# An antibody Fv against a Sphingomonas JAB domain protein

Target, a RadC-like JAB domain-containing protein from an unclassified Sphingomonas: MAVGPMIDRASELGSASLILVHNHPSGDPTPSRQDIELTLKISAEAGRHDIVVIDHLIVGAEKIYSFHRAGLLA

Starting Fv: VH: QVQLQQPGAELVKPGTSMKLSCKASGYTLDGATIHWVKQRPGQGLEWIGMIISLIDYTKYNENFKSKATLTVDKSSSTAYMQFSSLTSEDSAVYYCVRIDPPLDIDDDPIIYWGQGTTLTVSS VL: DIVLTQSPASLAVSLGQRATISCRASESDDVYGYNLMHWYQQKPGQPPKLLIFRVSNLASGIPVRFSGSGSRTDFTLTINPVEADDVATYYCHQYKRTTQTFGSGTKLEIK

Binder residues are labelled HC (heavy chain) or LC (light chain) and numbered sequentially along each chain. Unlabelled residues belong to the target. All structures and binding effects here are computed from modelled interfaces, not measured.

The site has three main parts. CDR-H2 lies against the helix carrying Arg33, Glu37 and Leu40. CDR-H3 follows the strand at Ile64 and joins CDR-L1 around the short helix of His68, Arg69 and Ala70. CDR-L3 meets the tail, from Gly71 to Ala74.

## CDR-H2 and HC position 102

Predicted affinity decreases following HC Ile52Val, Tyr57Val and Pro102Trp, with the starting design as reference. HC Val52 still packs against Leu72, but HC Val57 gives up Leu40 and only grazes Ile36 and Leu72. HC Trp102 trades the proline's packing on Arg69 for a backbone hydrogen bond to it, and lies against Pro29 and Lys63 through Tyr65. The pose shifts and HC Leu54 leaves Arg33, so the new contacts may not repay the loosened hold on that helix.

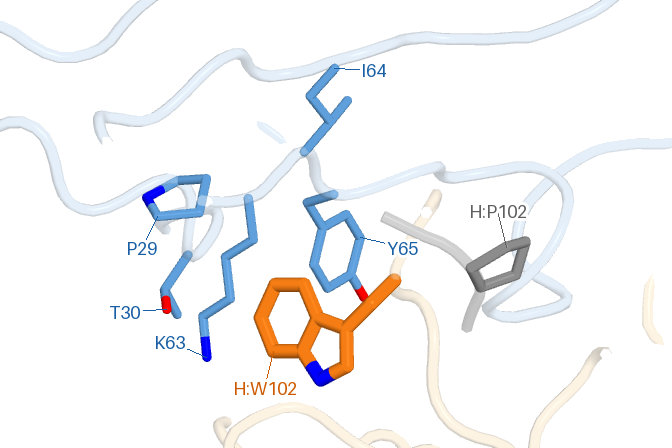
HC Pro102Trp near Pro29, Lys63 and Tyr65, with the old binder laid onto the new pose (old side chain gray, new orange, target blue). In every panel, a dashed line is a polar contact in that particular model; only those that persist from model to model count as bonds in the text.

Here HC Pro102Met alone sharply lowers predicted binding. The proline packs against Arg69, whereas the methionine mutant has no reliable docked position. Methionine and tryptophan are both larger and both free the backbone, suggesting that a compact, rigid residue helps shape this loop.

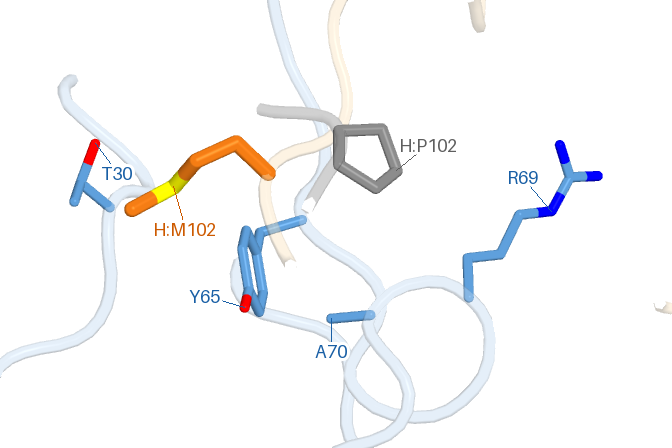
HC Pro102Met laid onto the earlier pose, near Tyr65, Arg69 and Ala70.

HC Ile55Val with LC Lys96Tyr is predicted to enhance affinity over the starting design. HC Val55 keeps the isoleucine's contacts with Arg33 and Glu37 and adds Ile36, perhaps because it sits closer to the helix. LC position 96 has no lasting target contact either way, though losing a lysine could help near a basic surface. The edits are not separated, and both carry forward as the best design so far.

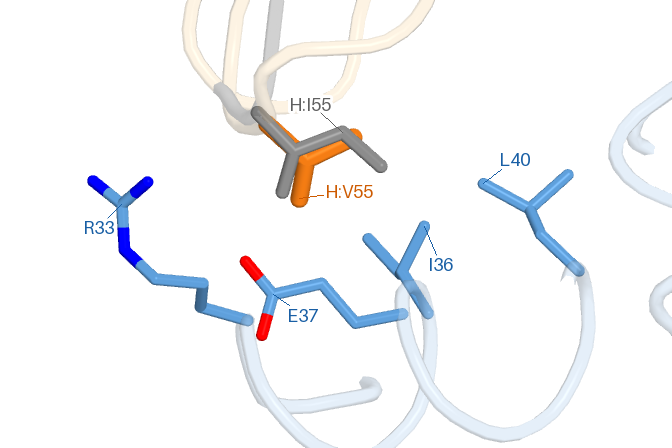
HC Ile55Val beside Arg33, Ile36, Glu37 and Leu40.

## The target's tail and short helix

If the binder undergoes HC Ile52Trp, LC Val31Lys and LC Thr98Tyr, its complex is expected to form far less readily. Beforehand, HC Ile52 packs against Leu40 and Leu72, LC Val31 against Ile54 and His68, and LC Thr98 against Leu72 while pairing backbones with Leu73. The mutant cannot be placed with confidence. Two large rings may crowd Leu72, and lysine brings charge to a largely nonpolar contact.

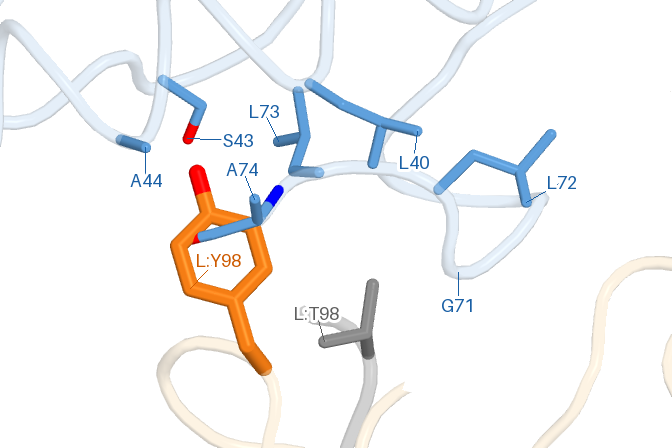
LC Thr98Tyr laid onto the earlier pose, near Leu40, Leu72 and Leu73.

The mutant with HC Ile99Phe, Asp106Tyr and Pro109Gly is modelled to bind more tightly than the best design so far. None of the original residues touches the target steadily. HC Phe99 now reaches Ala70, HC Tyr106 brushes Arg69, and HC Gly109 stays out of contact. Covering the alanine with a ring is a plausible gain, although glycine may also relax the loop. All three edits are kept.

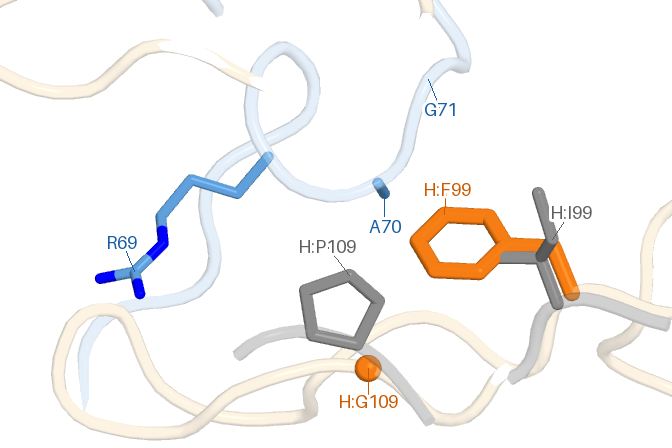
HC Ile99Phe and Pro109Gly, with Arg69, Ala70 and Gly71.

With HC Asp108Val, LC Val31Arg and LC Leu36Tyr installed, the Fv is predicted to be an inferior binder. HC Val108 loses a salt bridge to Arg69, and LC Arg31 abandons the valine's packing on Ile54 and His68. LC Tyr36 keeps the leucine's contact with Arg69 and adds packing and a hydrogen bond at His68, but the losses apparently outweigh this.

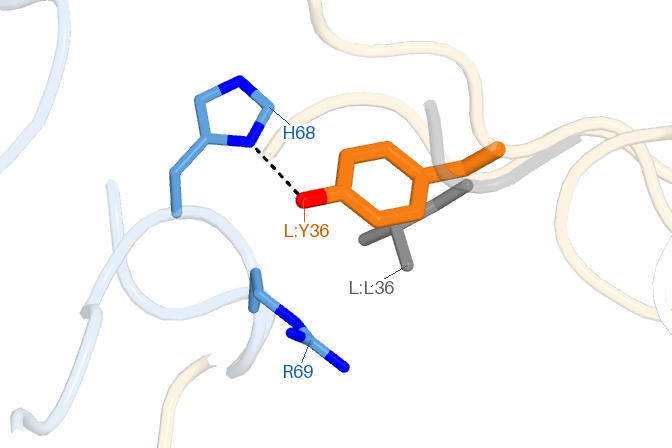
LC Leu36Tyr beside His68 and Arg69.

Computed affinity is roughly maintained following HC Tyr106Asp, LC Asp29Val and LC Val31Ile. HC position 106 only brushes Arg69 with either side chain, hinting that the tyrosine matters little. LC Val29 loses a hydrogen bond to His68, and LC Ile31 keeps His68 but not Ile54. LC Tyr96 newly engages His68, which may compensate. The best design so far is unchanged.

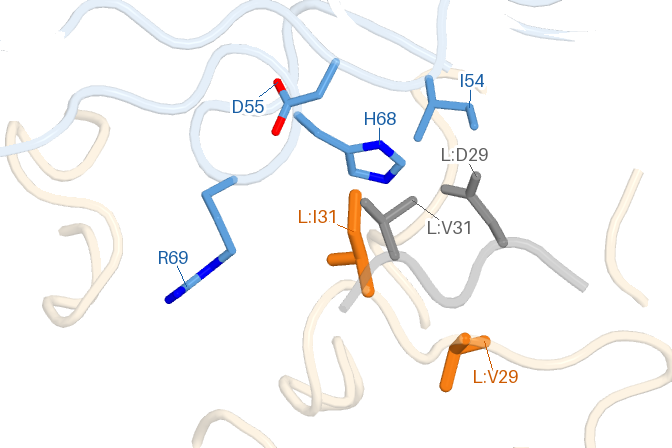
LC Val31Ile and Asp29Val near Ile54 and His68.

Here HC Leu54Trp, HC Asp104Met and LC Val31Gln greatly lower predicted binding. In the parent, HC Leu54 packs on Arg33 and bonds to it through its backbone, HC Asp104 lies against Lys63 and bonds to the Ile64 backbone, and LC Val31 covers Ile54 and His68. No dependable pose emerges for the mutant. Methionine cannot replace the aspartate's hydrogen bond, but any of the edits could be responsible.

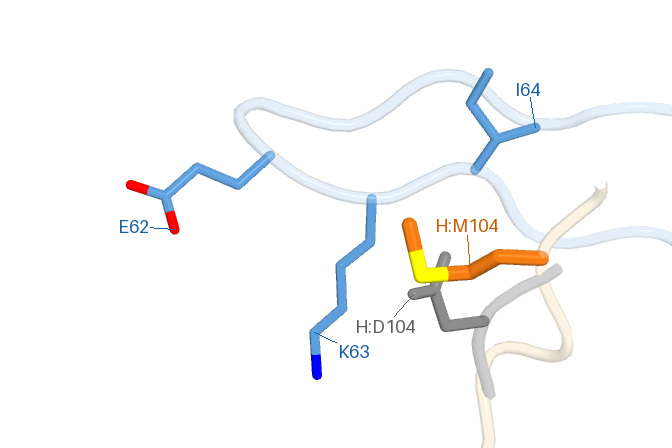
HC Asp104Met near Glu62, Lys63 and Ile64.

## CDR-L3 and CDR-H2

LC Gln100Ser, compared with the best design so far, is predicted to enhance affinity. Neither residue holds a target contact, so the effect is presumably indirect. HC Ile105 moves its packing from Ser66 to Arg69, and LC Asp29 gains a backbone hydrogen bond to His68, while HC Asp107 and Asp108 release Arg69. These exchanges do not clearly explain the gain, but they suggest the HC Asp108 salt bridge is dispensable. The serine carries forward.

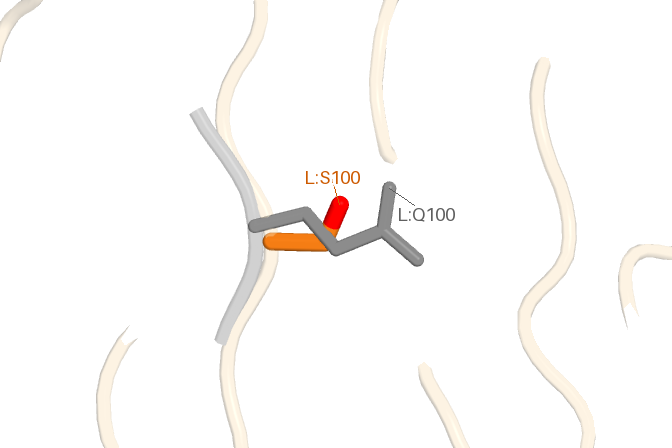
LC Gln100Ser, with no target residue close enough to draw.

With HC Tyr57Met, HC Phe99Gln and LC Thr98Asn, the complex is expected to form much less readily. HC Met57 keeps Leu40 but swaps Ala74 for Leu72, and HC Gln99 loses Ala70. LC Asn98 bonds to the Gly71 backbone, giving up Leu72 and the backbone pairing with Leu73. The pose shifts, plausibly because polar amides replace two residues that cover nonpolar surface.

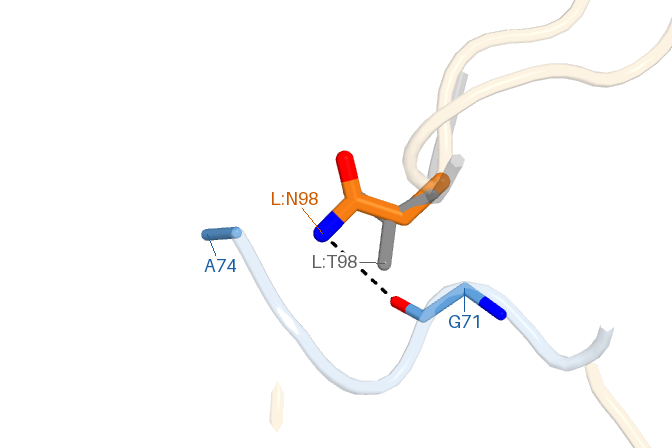
LC Thr98Asn near Gly71 and Ala74, with the old binder laid onto the new pose.

The LC Thr98Ile mutant is modelled to bind about as tightly as the best design so far. Isoleucine preserves the Leu72 packing and Leu73 pairing and also touches Ala74. Unlike tyrosine and asparagine, it shares threonine's β-branched shape, which may be what this position needs. The threonine stays.

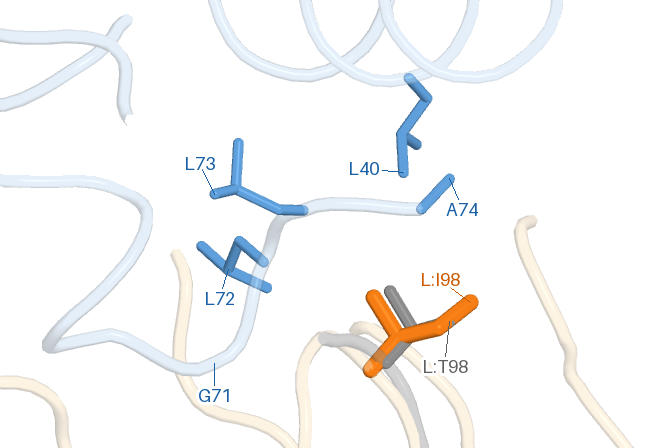
LC Thr98Ile beside Leu72, Leu73 and Ala74.

With HC Leu54Tyr, Val55Pro and Tyr57Asn installed, the Fv is predicted to be a far inferior binder. The original residues cover Arg33, Ile36, Glu37, Leu40 and Ala74, and without them the model finds no convincing placement. Proline may distort CDR-H2, while asparagine offers little nonpolar surface for Leu40.

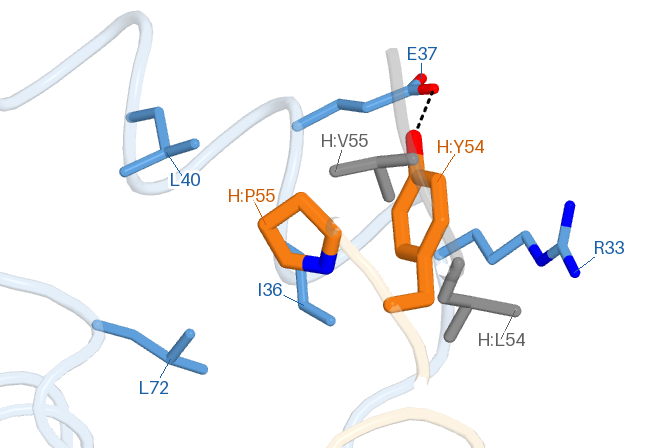
HC Val55Pro and Leu54Tyr near Arg33, Ile36 and Glu37.

## Around His68 and Arg69

Predicted affinity decreases following LC Tyr34Leu and Thr98Ile. LC Ile98 repeats the contacts it makes alone, where it is neutral, so the leucine is the likely cause. LC Leu34 still touches Arg69 but lacks a ring to stack against its guanidinium group. HC Ile105 also stops packing on Arg69, and the returning HC Asp108 salt bridge does not make up the difference.

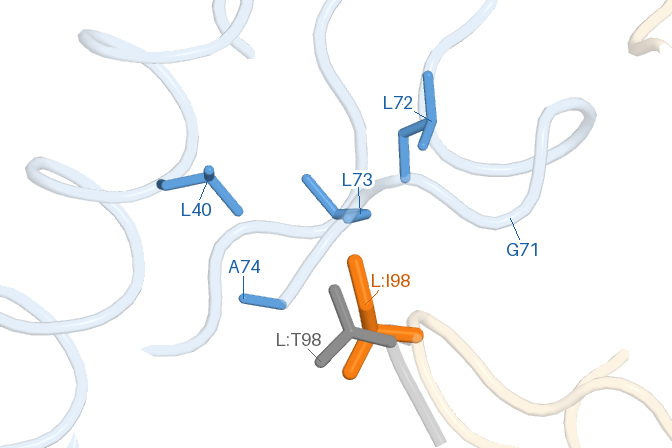
LC Thr98Ile with Leu40 and the tail from Gly71 to Ala74.

Here HC Asp104Tyr, HC Ile105Tyr and LC Tyr34Asn lower predicted binding by a wide margin. HC Tyr104 keeps Lys63 and reaches Pro29 but loses the bond to Ile64. HC Tyr105 retains the backbone bonds to Ile64 and Arg69 without the isoleucine's packing on them, and LC Asn34 merely skims His68 and Arg69. Backbone bonds alone seem insufficient here.

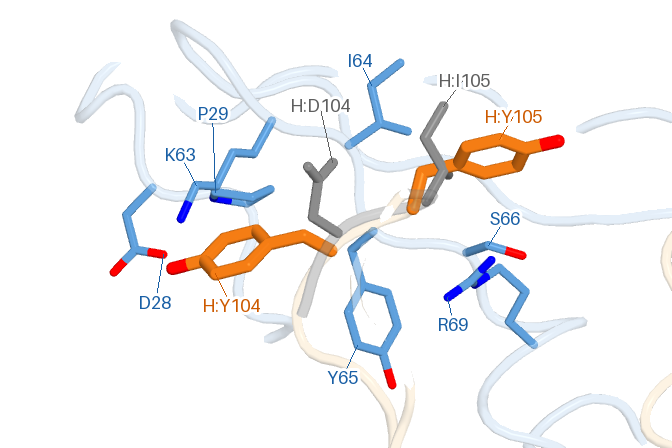
HC Ile105Tyr and Asp104Tyr near Pro29, Lys63, Ile64 and Arg69.

HC Tyr57Asn with LC Val31Ile is predicted to reduce affinity. HC Asn57 keeps Leu40 but loses Ala74. LC Ile31 matches the valine's contacts with Ile54 and His68, although LC Asp29 loses its backbone bond to His68 and LC Leu36 leaves Arg69. Since LC Ile31 also appears in a neutral mutant, the missing tyrosine is the likelier cause, though it is not isolated.

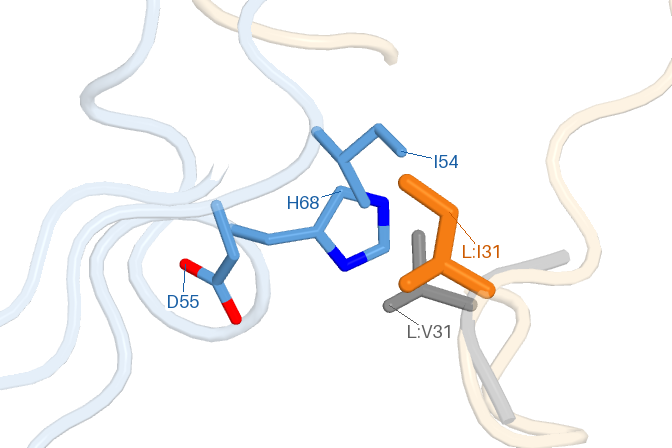
LC Val31Ile near Ile54, Asp55 and His68.

## The resulting interface

The best design overall carries HC Ile55Val, Ile99Phe, Asp106Tyr and Pro109Gly with LC Lys96Tyr and Gln100Ser. It is predicted to bind far better than the start, with a confidently modelled interface.

Final Fv: VH: QVQLQQPGAELVKPGTSMKLSCKASGYTLDGATIHWVKQRPGQGLEWIGMIISLVDYTKYNENFKSKATLTVDKSSSTAYMQFSSLTSEDSAVYYCVRFDPPLDIYDDGIIYWGQGTTLTVSS VL: DIVLTQSPASLAVSLGQRATISCRASESDDVYGYNLMHWYQQKPGQPPKLLIFRVSNLASGIPVRFSGSGSRTDFTLTINPVEADDVATYYCHQYYRTTSTFGSGTKLEIK

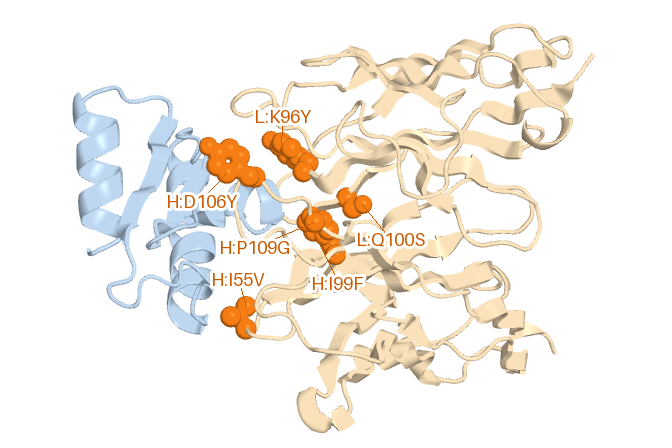
The whole final complex, with the target pale blue, the binder pale orange and side chains that differ from the start as orange spheres.

Along the Arg33 to Leu40 helix, the predictions favor aliphatic residues at HC 52, 54 and 55 and tyrosine at HC 57. In CDR-H3 they favor phenylalanine at HC 99 over Ala70, proline at HC 102, aspartate at HC 104 bonding to Ile64, and isoleucine at HC 105. Arg69 seems better served by packing, notably from LC Tyr34, than by a salt bridge, while Ile54 and His68 suit a small nonpolar residue at LC 31. At the tail, the preferred design keeps LC Arg97 bonded to Ser43 and the Val53 and Ala74 backbones, with a β-branched residue at LC 98 pairing with Leu73.

The predictions disfavor replacing HC Pro102 with a larger residue and, on the evidence of combined edits, large rings at HC 52, 54, 104 and 105, long polar side chains at LC 31, and amides in place of the interface's aromatic residues.